The target is a bacterial DUF433 domain-containing protein.

Target sequence: MKNGIDGILVSSPETCGGRIRIDGTRITVQQIAVWYKQGYSPEELADHYPHLTLAQVYTALAYYHANKSEIETALVYEKQEAERLEREYMKMRSRNHADSLIC

Starting binder sequence: SSRRRIRRLLREIRNLRYAVRVFLPDLLADDDDDDDEDSRQNLRMLERFVKSLQRVLDKLEADGDADEEDLAEARRELEERRAQVEHIRRQRRQ

The two are predicted to dock like this:
């Protein structure tokens, strides 16, 4: 079996909430885009994810650029949700000092 | 300018806040060893990013031109992200 570009990205309803990801991993295009927007080069990303090839990283970034509006909208939604949950978490922390969890 | 640089840093730290949420389902999913390795790689990336932001903050503090309220907020928010990442690491280690 040859690894073509067509088989590099996959989505499924049961994995990562249906978000598009690199096949065989739980690493989503959205996650790669987060790091890329922070200034990581594709080569740096491939170094930090040693199971990813440079082809997989570039394919994820190509998808991000081709679908930038969709992915950016999803990131904005996650930002708004995170801000809402953090406000609820901060209220919970104020009432409960013990056993605070992540987030 | 320093004002533009500190505002950019604050934006990056706040983006890390919801970036942690984007990674959180993966980081807490405890299925198989293969999935665990991807989660460890994502955790290492978060740790490296926190360290990178700390270096930027340290440089802005050394420059002395940035607004003190912005620096204090950046320091507090970055400390929260570091504590959050450390908490995740401890949970996975058990």
């Amino acid at each position: 079996m040859k690894n073509g570009i067509d088989g590099i990205l996959v989505s499924s309803p049961e994995t990562c909430g249906g978000r598009i990801r690199i096949d065989g991993t739980r690493i989503t295009v959205q996650q790669i885009a987060v790091w890329y927007k922070q200034g990581y080069s594709p080569e740096e990303l491939a170094d930090h994810y040693p199971h990813l090839t440079l082809a997989q990283v570039y394919t994820a970034l190509a998808y991000y650029h081709a679908n930038k509006s969709e992915i950016e909208t999803a990131l904005v939604y996650e930002k708004q949700e995170a801000e809402r949950l953090e406000r609820e978490y901060m209220k919970m922390r104020s009432r409960n000092h013990a056993d605070s969890l992540i987030c | 300018s320093s004002r533009r640089r500190i505002r950019r840093l604050l934006r990056e730290i706040r983006n890390l806040r919801y970036a942690v949420r984007v990674f959180l389902p993966d980081l807490l999913a405890d299925d198989d060893d293969d999935d665990d390795e991807d989660s460890r790689q994502n955790l290492r990336m978060l740790e490296r990013f926190v360290k990178s932001l700390q270096r930027v903050l340290d440089k802005l503090e050394a420059d002395g031109d940035a607004d003190e309220e912005d620096l204090a907020e950046a320091r507090r928010e970055l400390e929260e992200r570091r504590a959050q990442v450390e908490h995740i690491r401890r949970q996975r280690r058990q």

All structures described here are computed, and every gain, loss or tie in binding is a prediction rather than a measurement.

## Mutant 1: position 41

For this binder, Q to L at position 41 is predicted to help binding. In helix 2, Q41 lies against Y49 and P50 in a target loop, and leucine keeps the same partners. A nonpolar side chain probably suits these rings better than an amide, which is costly to withdraw from water. Binder D38 also gains a hydrogen bond to target H51. This mutant becomes the parent, the best design so far and the basis for further mutations.

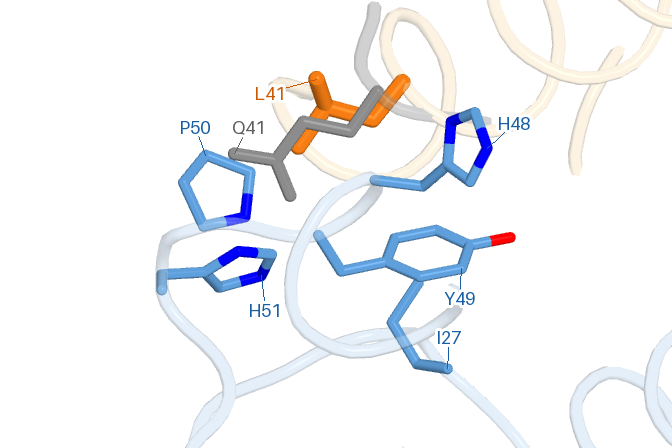
Q to L at position 41 near target Y49, P50 and H51, with the old side chain gray, the new one orange and target residues blue. In every panel, a dashed line is a polar contact in that particular model; only those that persist from model to model count as bonds in the text.

## Mutant 2: positions 15, 21 and 80

Compared with the parent, the combination of N to E at position 15, R to A at position 21 and E to R at position 80 is predicted to enhance affinity. In helix 1, R21 rests on target A82, whereas alanine only grazes that residue and E78. Position 15 stays at the fringe of target Q38, and position 80, in helix 3, has no stable partner before or after. The contacts do not explain the gain. All three mutations carry forward.

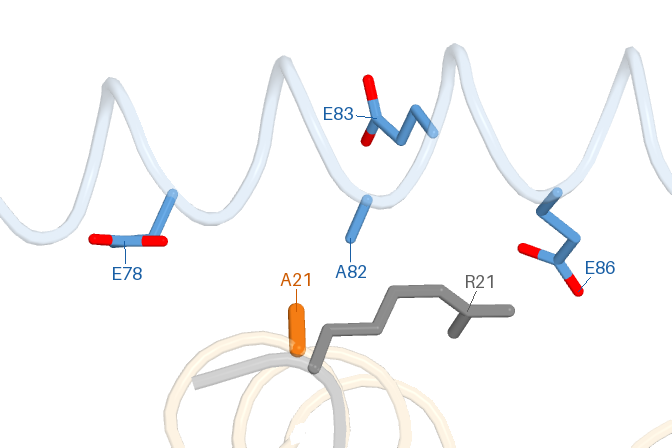
R to A at position 21, beside target E78, A82, E83 and E86.

## Mutant 3: positions 19, 21, 22 and 49

Together, A to E at position 19, A to L at position 21, V to I at position 22 and F to I at position 49 push predicted binding downward. Binder E19 gains a hydrogen bond to target Q38, and L21 reaches target A82 and E86. However, I22 loses valine's contacts with target V34 and L75, and I49 offers target W35 no aromatic ring. Poorer nonpolar packing may outweigh the additions. The parent stays.

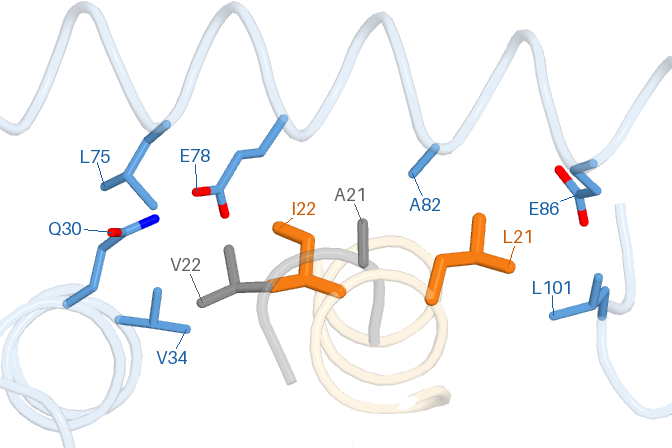
V to I at position 22 and A to L at position 21, with target V34, L75, E78, A82 and E86.

## Mutant 4: positions 22, 29, 38 and 41

With the parent as the baseline, V to A at position 22, A to S at position 29, D to E at position 38 and L to I at position 41 sharply lower predicted affinity. The model cannot place this mutant reliably, so its contacts are unknown. In the parent, V22 covers target V34 and L75, D38 hydrogen-bonds to target H51 and the R26 backbone, and L41 lies on target Y49. Disturbing these sites at once may be too much, and the set is dropped.

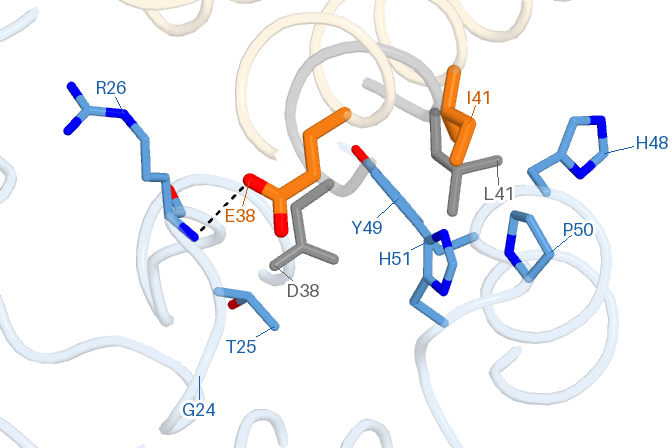
D to E at position 38 and L to I at position 41, near target R26, Y49, P50 and H51.

## Mutant 5: positions 25 and 38

As far as predicted binding goes, pairing P to L at position 25 with D to E at position 38 is detrimental. Leucine reaches target E78, where proline has no lasting contact, and glutamate preserves aspartate's hydrogen bonds. Meanwhile, binder F23 comes away from target Q31 and W35, and binder D26 trades its salt bridge with target R26 for one with R19. The longer side chains may unsettle neighboring contacts. Neither is kept.

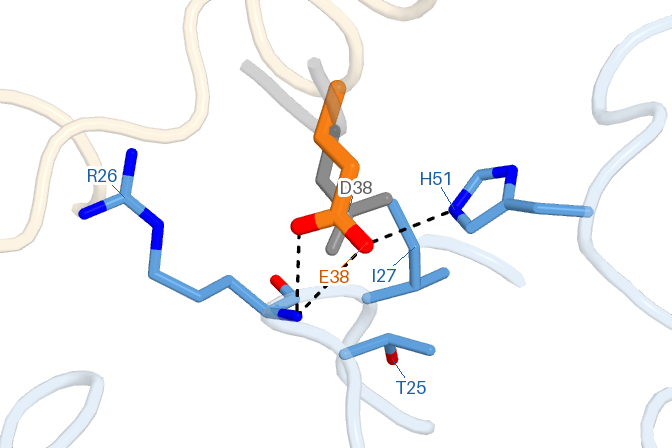
D to E at position 38, among target T25, R26, I27 and H51.

## Mutant 6: positions 17, 25, 46 and 84

If the binder acquires R to I at position 17, P to A at position 25, L to V at position 46 and Q to T at position 84, the complex is expected to be more stable. I17 replaces a salt bridge to target E86 with packing along target K79, A82 and E83. T84 brings helix 3 a new hydrogen bond to E86, while V46 stays on target W35. Alanine favors a helix more than proline does, and the backbone at binder position 25 now hydrogen-bonds to target R19.

Binder F23 loses Q31 and W35 here too, so that loss alone need not sink a design. The four mutations share the credit and enter the parent.

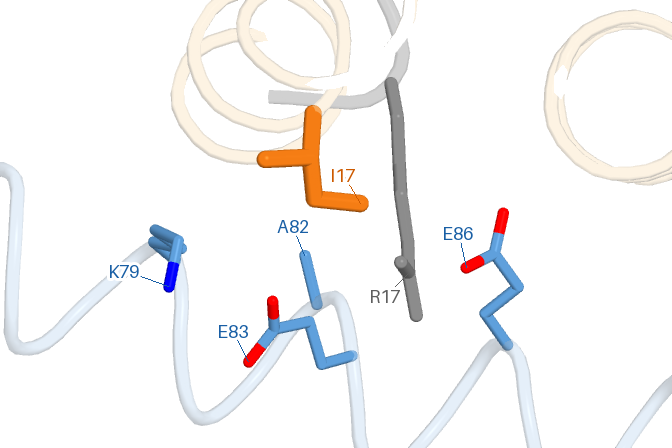
R to I at position 17, facing target K79, A82, E83 and E86.

## Mutant 7: positions 18, 48, 52 and 87

For this binder, Y to Q at position 18, R to L at position 48, S to R at position 52 and H to E at position 87 are together predicted to help binding. Q18 retains tyrosine's contact with target L75, gives up V34 and K79, and hydrogen-bonds to target K37. L48 forfeits a hydrogen bond to target H48, but R52 forms one with target Y40, where serine has no steady contact. E87 extends from target Y89 to M90 and R93.

The binder also shifts, bringing its E15 against target K37. Better-placed polar groups may account for the gain, and this mutant becomes the parent.

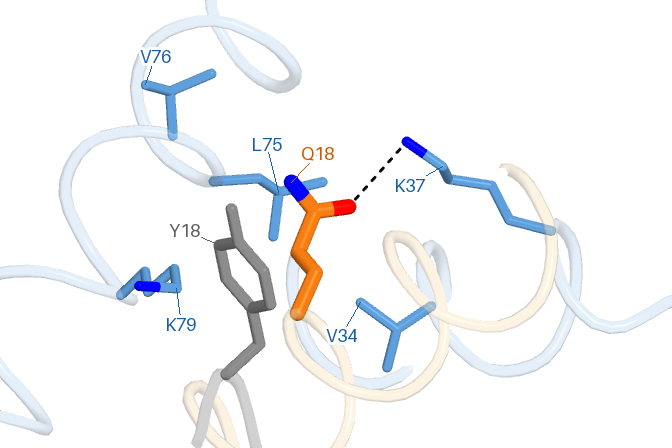
Y to Q at position 18, near target V34, K37, L75 and K79.

## Mutant 8: positions 37 and 84

Compared with the parent, E to Q at position 37 with T to Y at position 84 is predicted to reduce affinity greatly. Q37 moves closer to target H51. Y84 spreads over target E86, Y89 and M90 but loses threonine's hydrogen bond to E86, and binder E15 leaves target K37. A bulky ring may fit poorly here despite touching more surface. Both mutations are discarded.

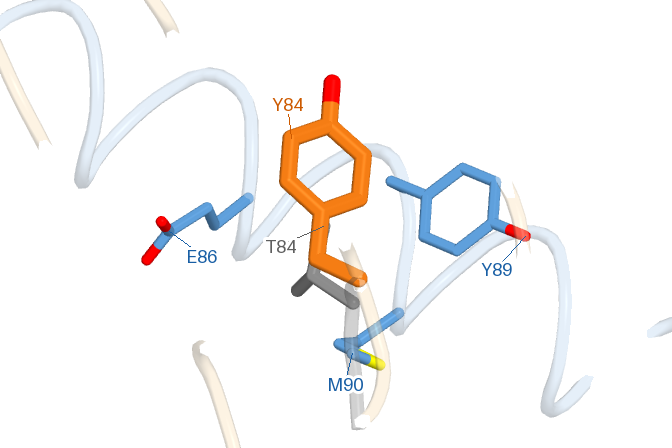
T to Y at position 84, beside target E86, Y89 and M90.

## Mutant 9: positions 18, 24, 36 and 44

Basically, Q to V at position 18, L to Y at position 24, D to E at position 36 and R to A at position 44 push predicted binding downward. V18 sits on target L75 and K79 but cannot hydrogen-bond to K37, which also loses binder E15. Y24 finds target L85, while the new residues at 36 and 44 make no stable contact. New salt bridges to target R26 apparently fail to compensate. The parent is unchanged.

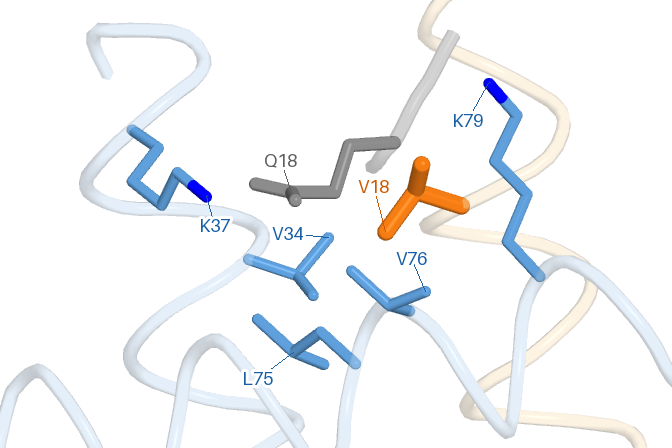
Q to V at position 18, near target K37, L75 and K79.

## Mutant 10: positions 23 and 87

Against the parent, F to A at position 23 with E to Y at position 87 lowers predicted affinity steeply. In the parent, F23 spans target Q31, V34 and W35, whereas alanine touches only W35. Y87 keeps target Y89 but lets go of M90 and R93, removing an acidic group from beside that arginine. Either loss could matter, and binder E15 and Q18 also lose their links to target K37. The pair is dropped.

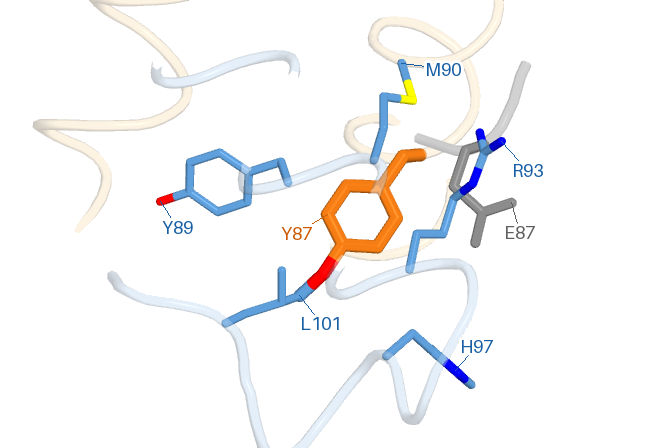
E to Y at position 87, with target Y89, M90 and R93.

## Mutant 11: positions 38 and 91

For predicted binding, D to S at position 38 with Q to R at position 91 is beneficial. Serine largely withdraws from target R26, where aspartate rests. In helix 3, Q91 already hydrogen-bonds to target Y89, but arginine bonds to its backbone and also packs against it. The long side chain plausibly secures this end of the helix, though the two effects cannot be separated. Both mutations carry forward.

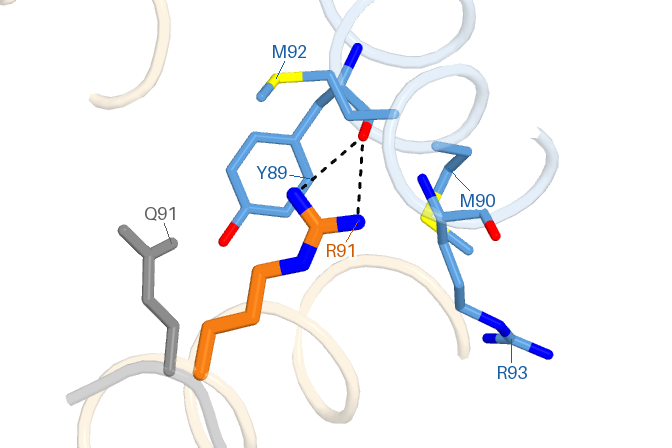
Q to R at position 91, near target Y89, M90, M92 and R93.

## Mutant 12: position 41

If the binder acquires L to A at position 41, the complex is expected to be far less stable. Leucine lies on target P50, while alanine touches Y49 instead. Farther away, binder F23 loses target W35 and binder E15 loses target K37. Since leucine also outperforms glutamine as a single mutation, this site appears to need both bulk and nonpolar character. L41 stays.

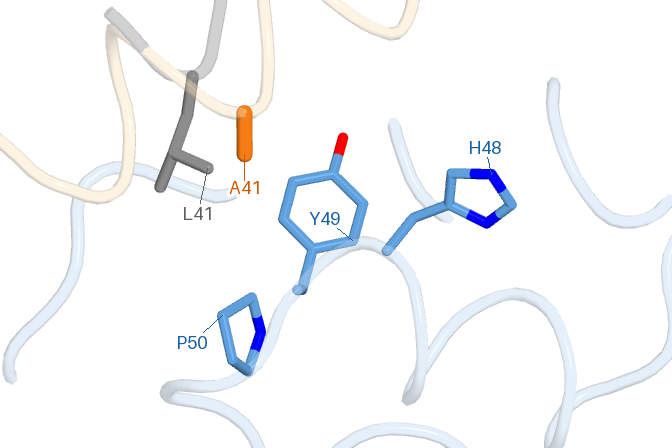
L to A at position 41, beside target H48, Y49 and P50.

## Mutant 13: positions 25, 30 and 31

For this binder, A to V at position 25, D to N at position 30 and D to L at position 31 are predicted to hinder binding. V25 extends from target A82 to E81 and L85. In the binder's loop, N30 settles on target R26 and L31 reaches target Y89. However, binder D26 loses its bonds to target R19 and Q31 and pairs with R26. Removing the loop's two charges may rearrange this polar network unfavorably. The parent stays.

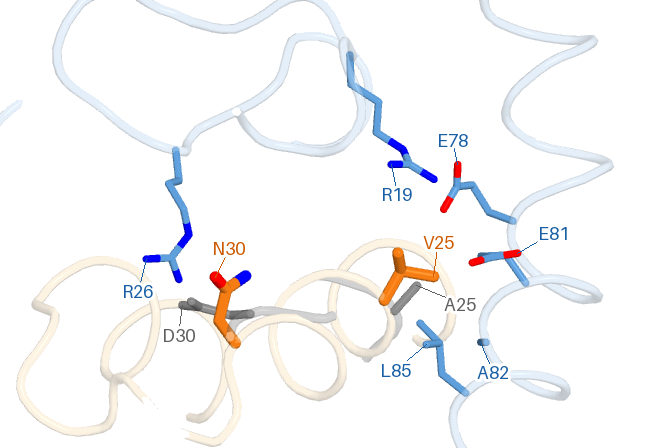
A to V at position 25 and D to N at position 30, with target R26, E81, A82 and L85.

## Mutant 14: positions 15, 21, 37 and 84

Relative to the parent, E to N at position 15, A to Y at position 21, E to P at position 37 and T to N at position 84 are predicted to reduce affinity substantially. N15 leaves target K37 and bonds through its backbone to target Q38. Y21 adds target A82 to alanine's contact with K79, and N84 keeps the hydrogen bond to target E86. P37 has no steady partner and could distort helix 2, where binder R52 loses its bond to target Y40. The cause is unresolved, and none is kept.

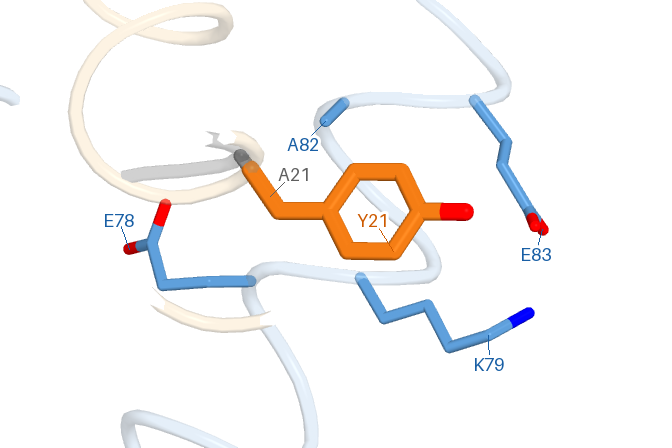
A to Y at position 21, facing target E78, K79, A82 and E83.

## Mutant 15: positions 21, 23, 26 and 28

Together, A to R at position 21, F to Y at position 23, D to T at position 26 and L to V at position 28 push predicted binding sharply downward. R21 forms a salt bridge with target E83 but sits near the positive K79. Y23 hydrogen-bonds to the backbone of target Q31 and leaves W35. T26 escapes repulsion from target E78 yet loses aspartate's bonds to R19 and Q31, and V28 no longer reaches target E86. The whole binder shifts, suggesting that the new bonds cannot preserve the fit. The set is discarded.

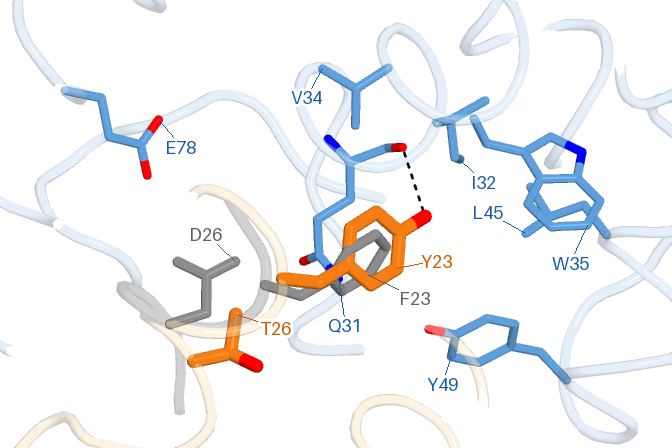
F to Y at position 23 and D to T at position 26, with target Q31, V34, W35 and E78.

## Mutant 16: position 25

With the parent as the baseline, A to V at position 25 leaves predicted affinity about the same. Valine adds target E78, E81 and L85 to alanine's contact with A82, while binder M45 loses target H48. The wider contact brings no clear benefit, so alanine stays. This also suggests that the decline in mutant 13 involves its loop mutations.

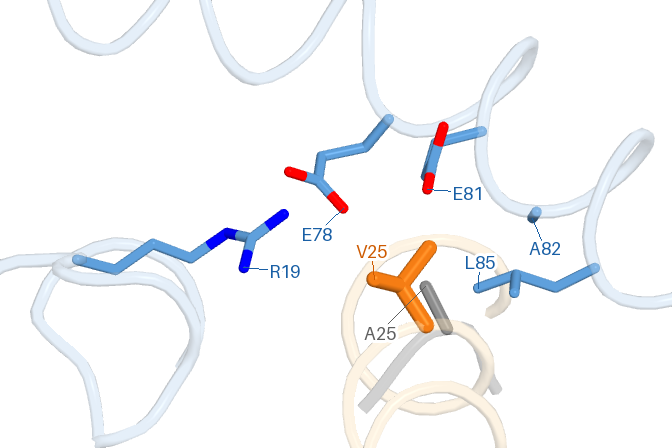
A to V at position 25, among target E78, E81, A82 and L85.

## What the predictions favor

The best design is mutant 11, which has a confidently modelled interface and is predicted to bind far better than the starting binder.

Final binder sequence: SSRRRIRRLLREIRELIQAVAVFLADLLADDDDDDDESSRLNLRMVELFVKRLQRVLDKLEADGDADEEDLAEARRELERRRATVEEIRRRRRQ

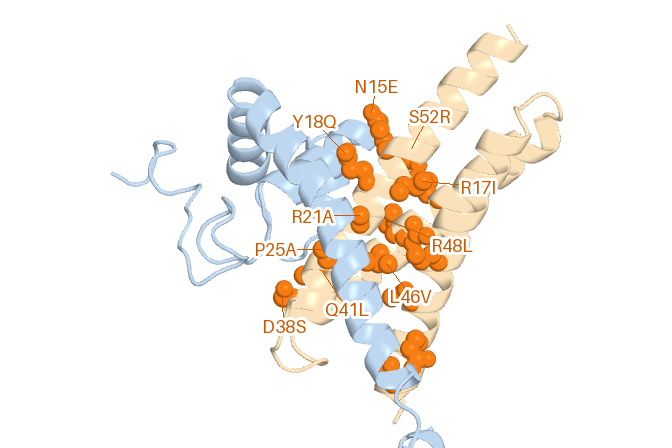
The final complex, with the target pale blue, the binder pale orange and side chains that differ from the start as orange spheres.

The clearest predicted preference is for leucine at binder position 41, against the target's Y49 and P50 loop. Most other preferences rest on grouped mutations and are less certain. The favored designs keep nonpolar V22, F23, M45 and F49 around target V34 and W35. They place I17 and a small A21 against target K79, with alanine or valine at 25 beside target A82.

Around this packing, the predictions favor polar partners: binder E15 and Q18 for target K37, binder D26 for target R19 and Q31, and binder R52 for target Y40. Helix 3 meets target E86 with R80, R81 and a compact, hydrogen-bonding T84, and meets target Y89 with the long side chains of E87 and R91.

The predictions argue against shrinking binder L41 and, more tentatively, against replacing F23, putting bulky residues at 21 or 84, using glutamate at 38 or removing the loop aspartates at 30 and 31. Touching more of this target does not in itself improve predicted binding.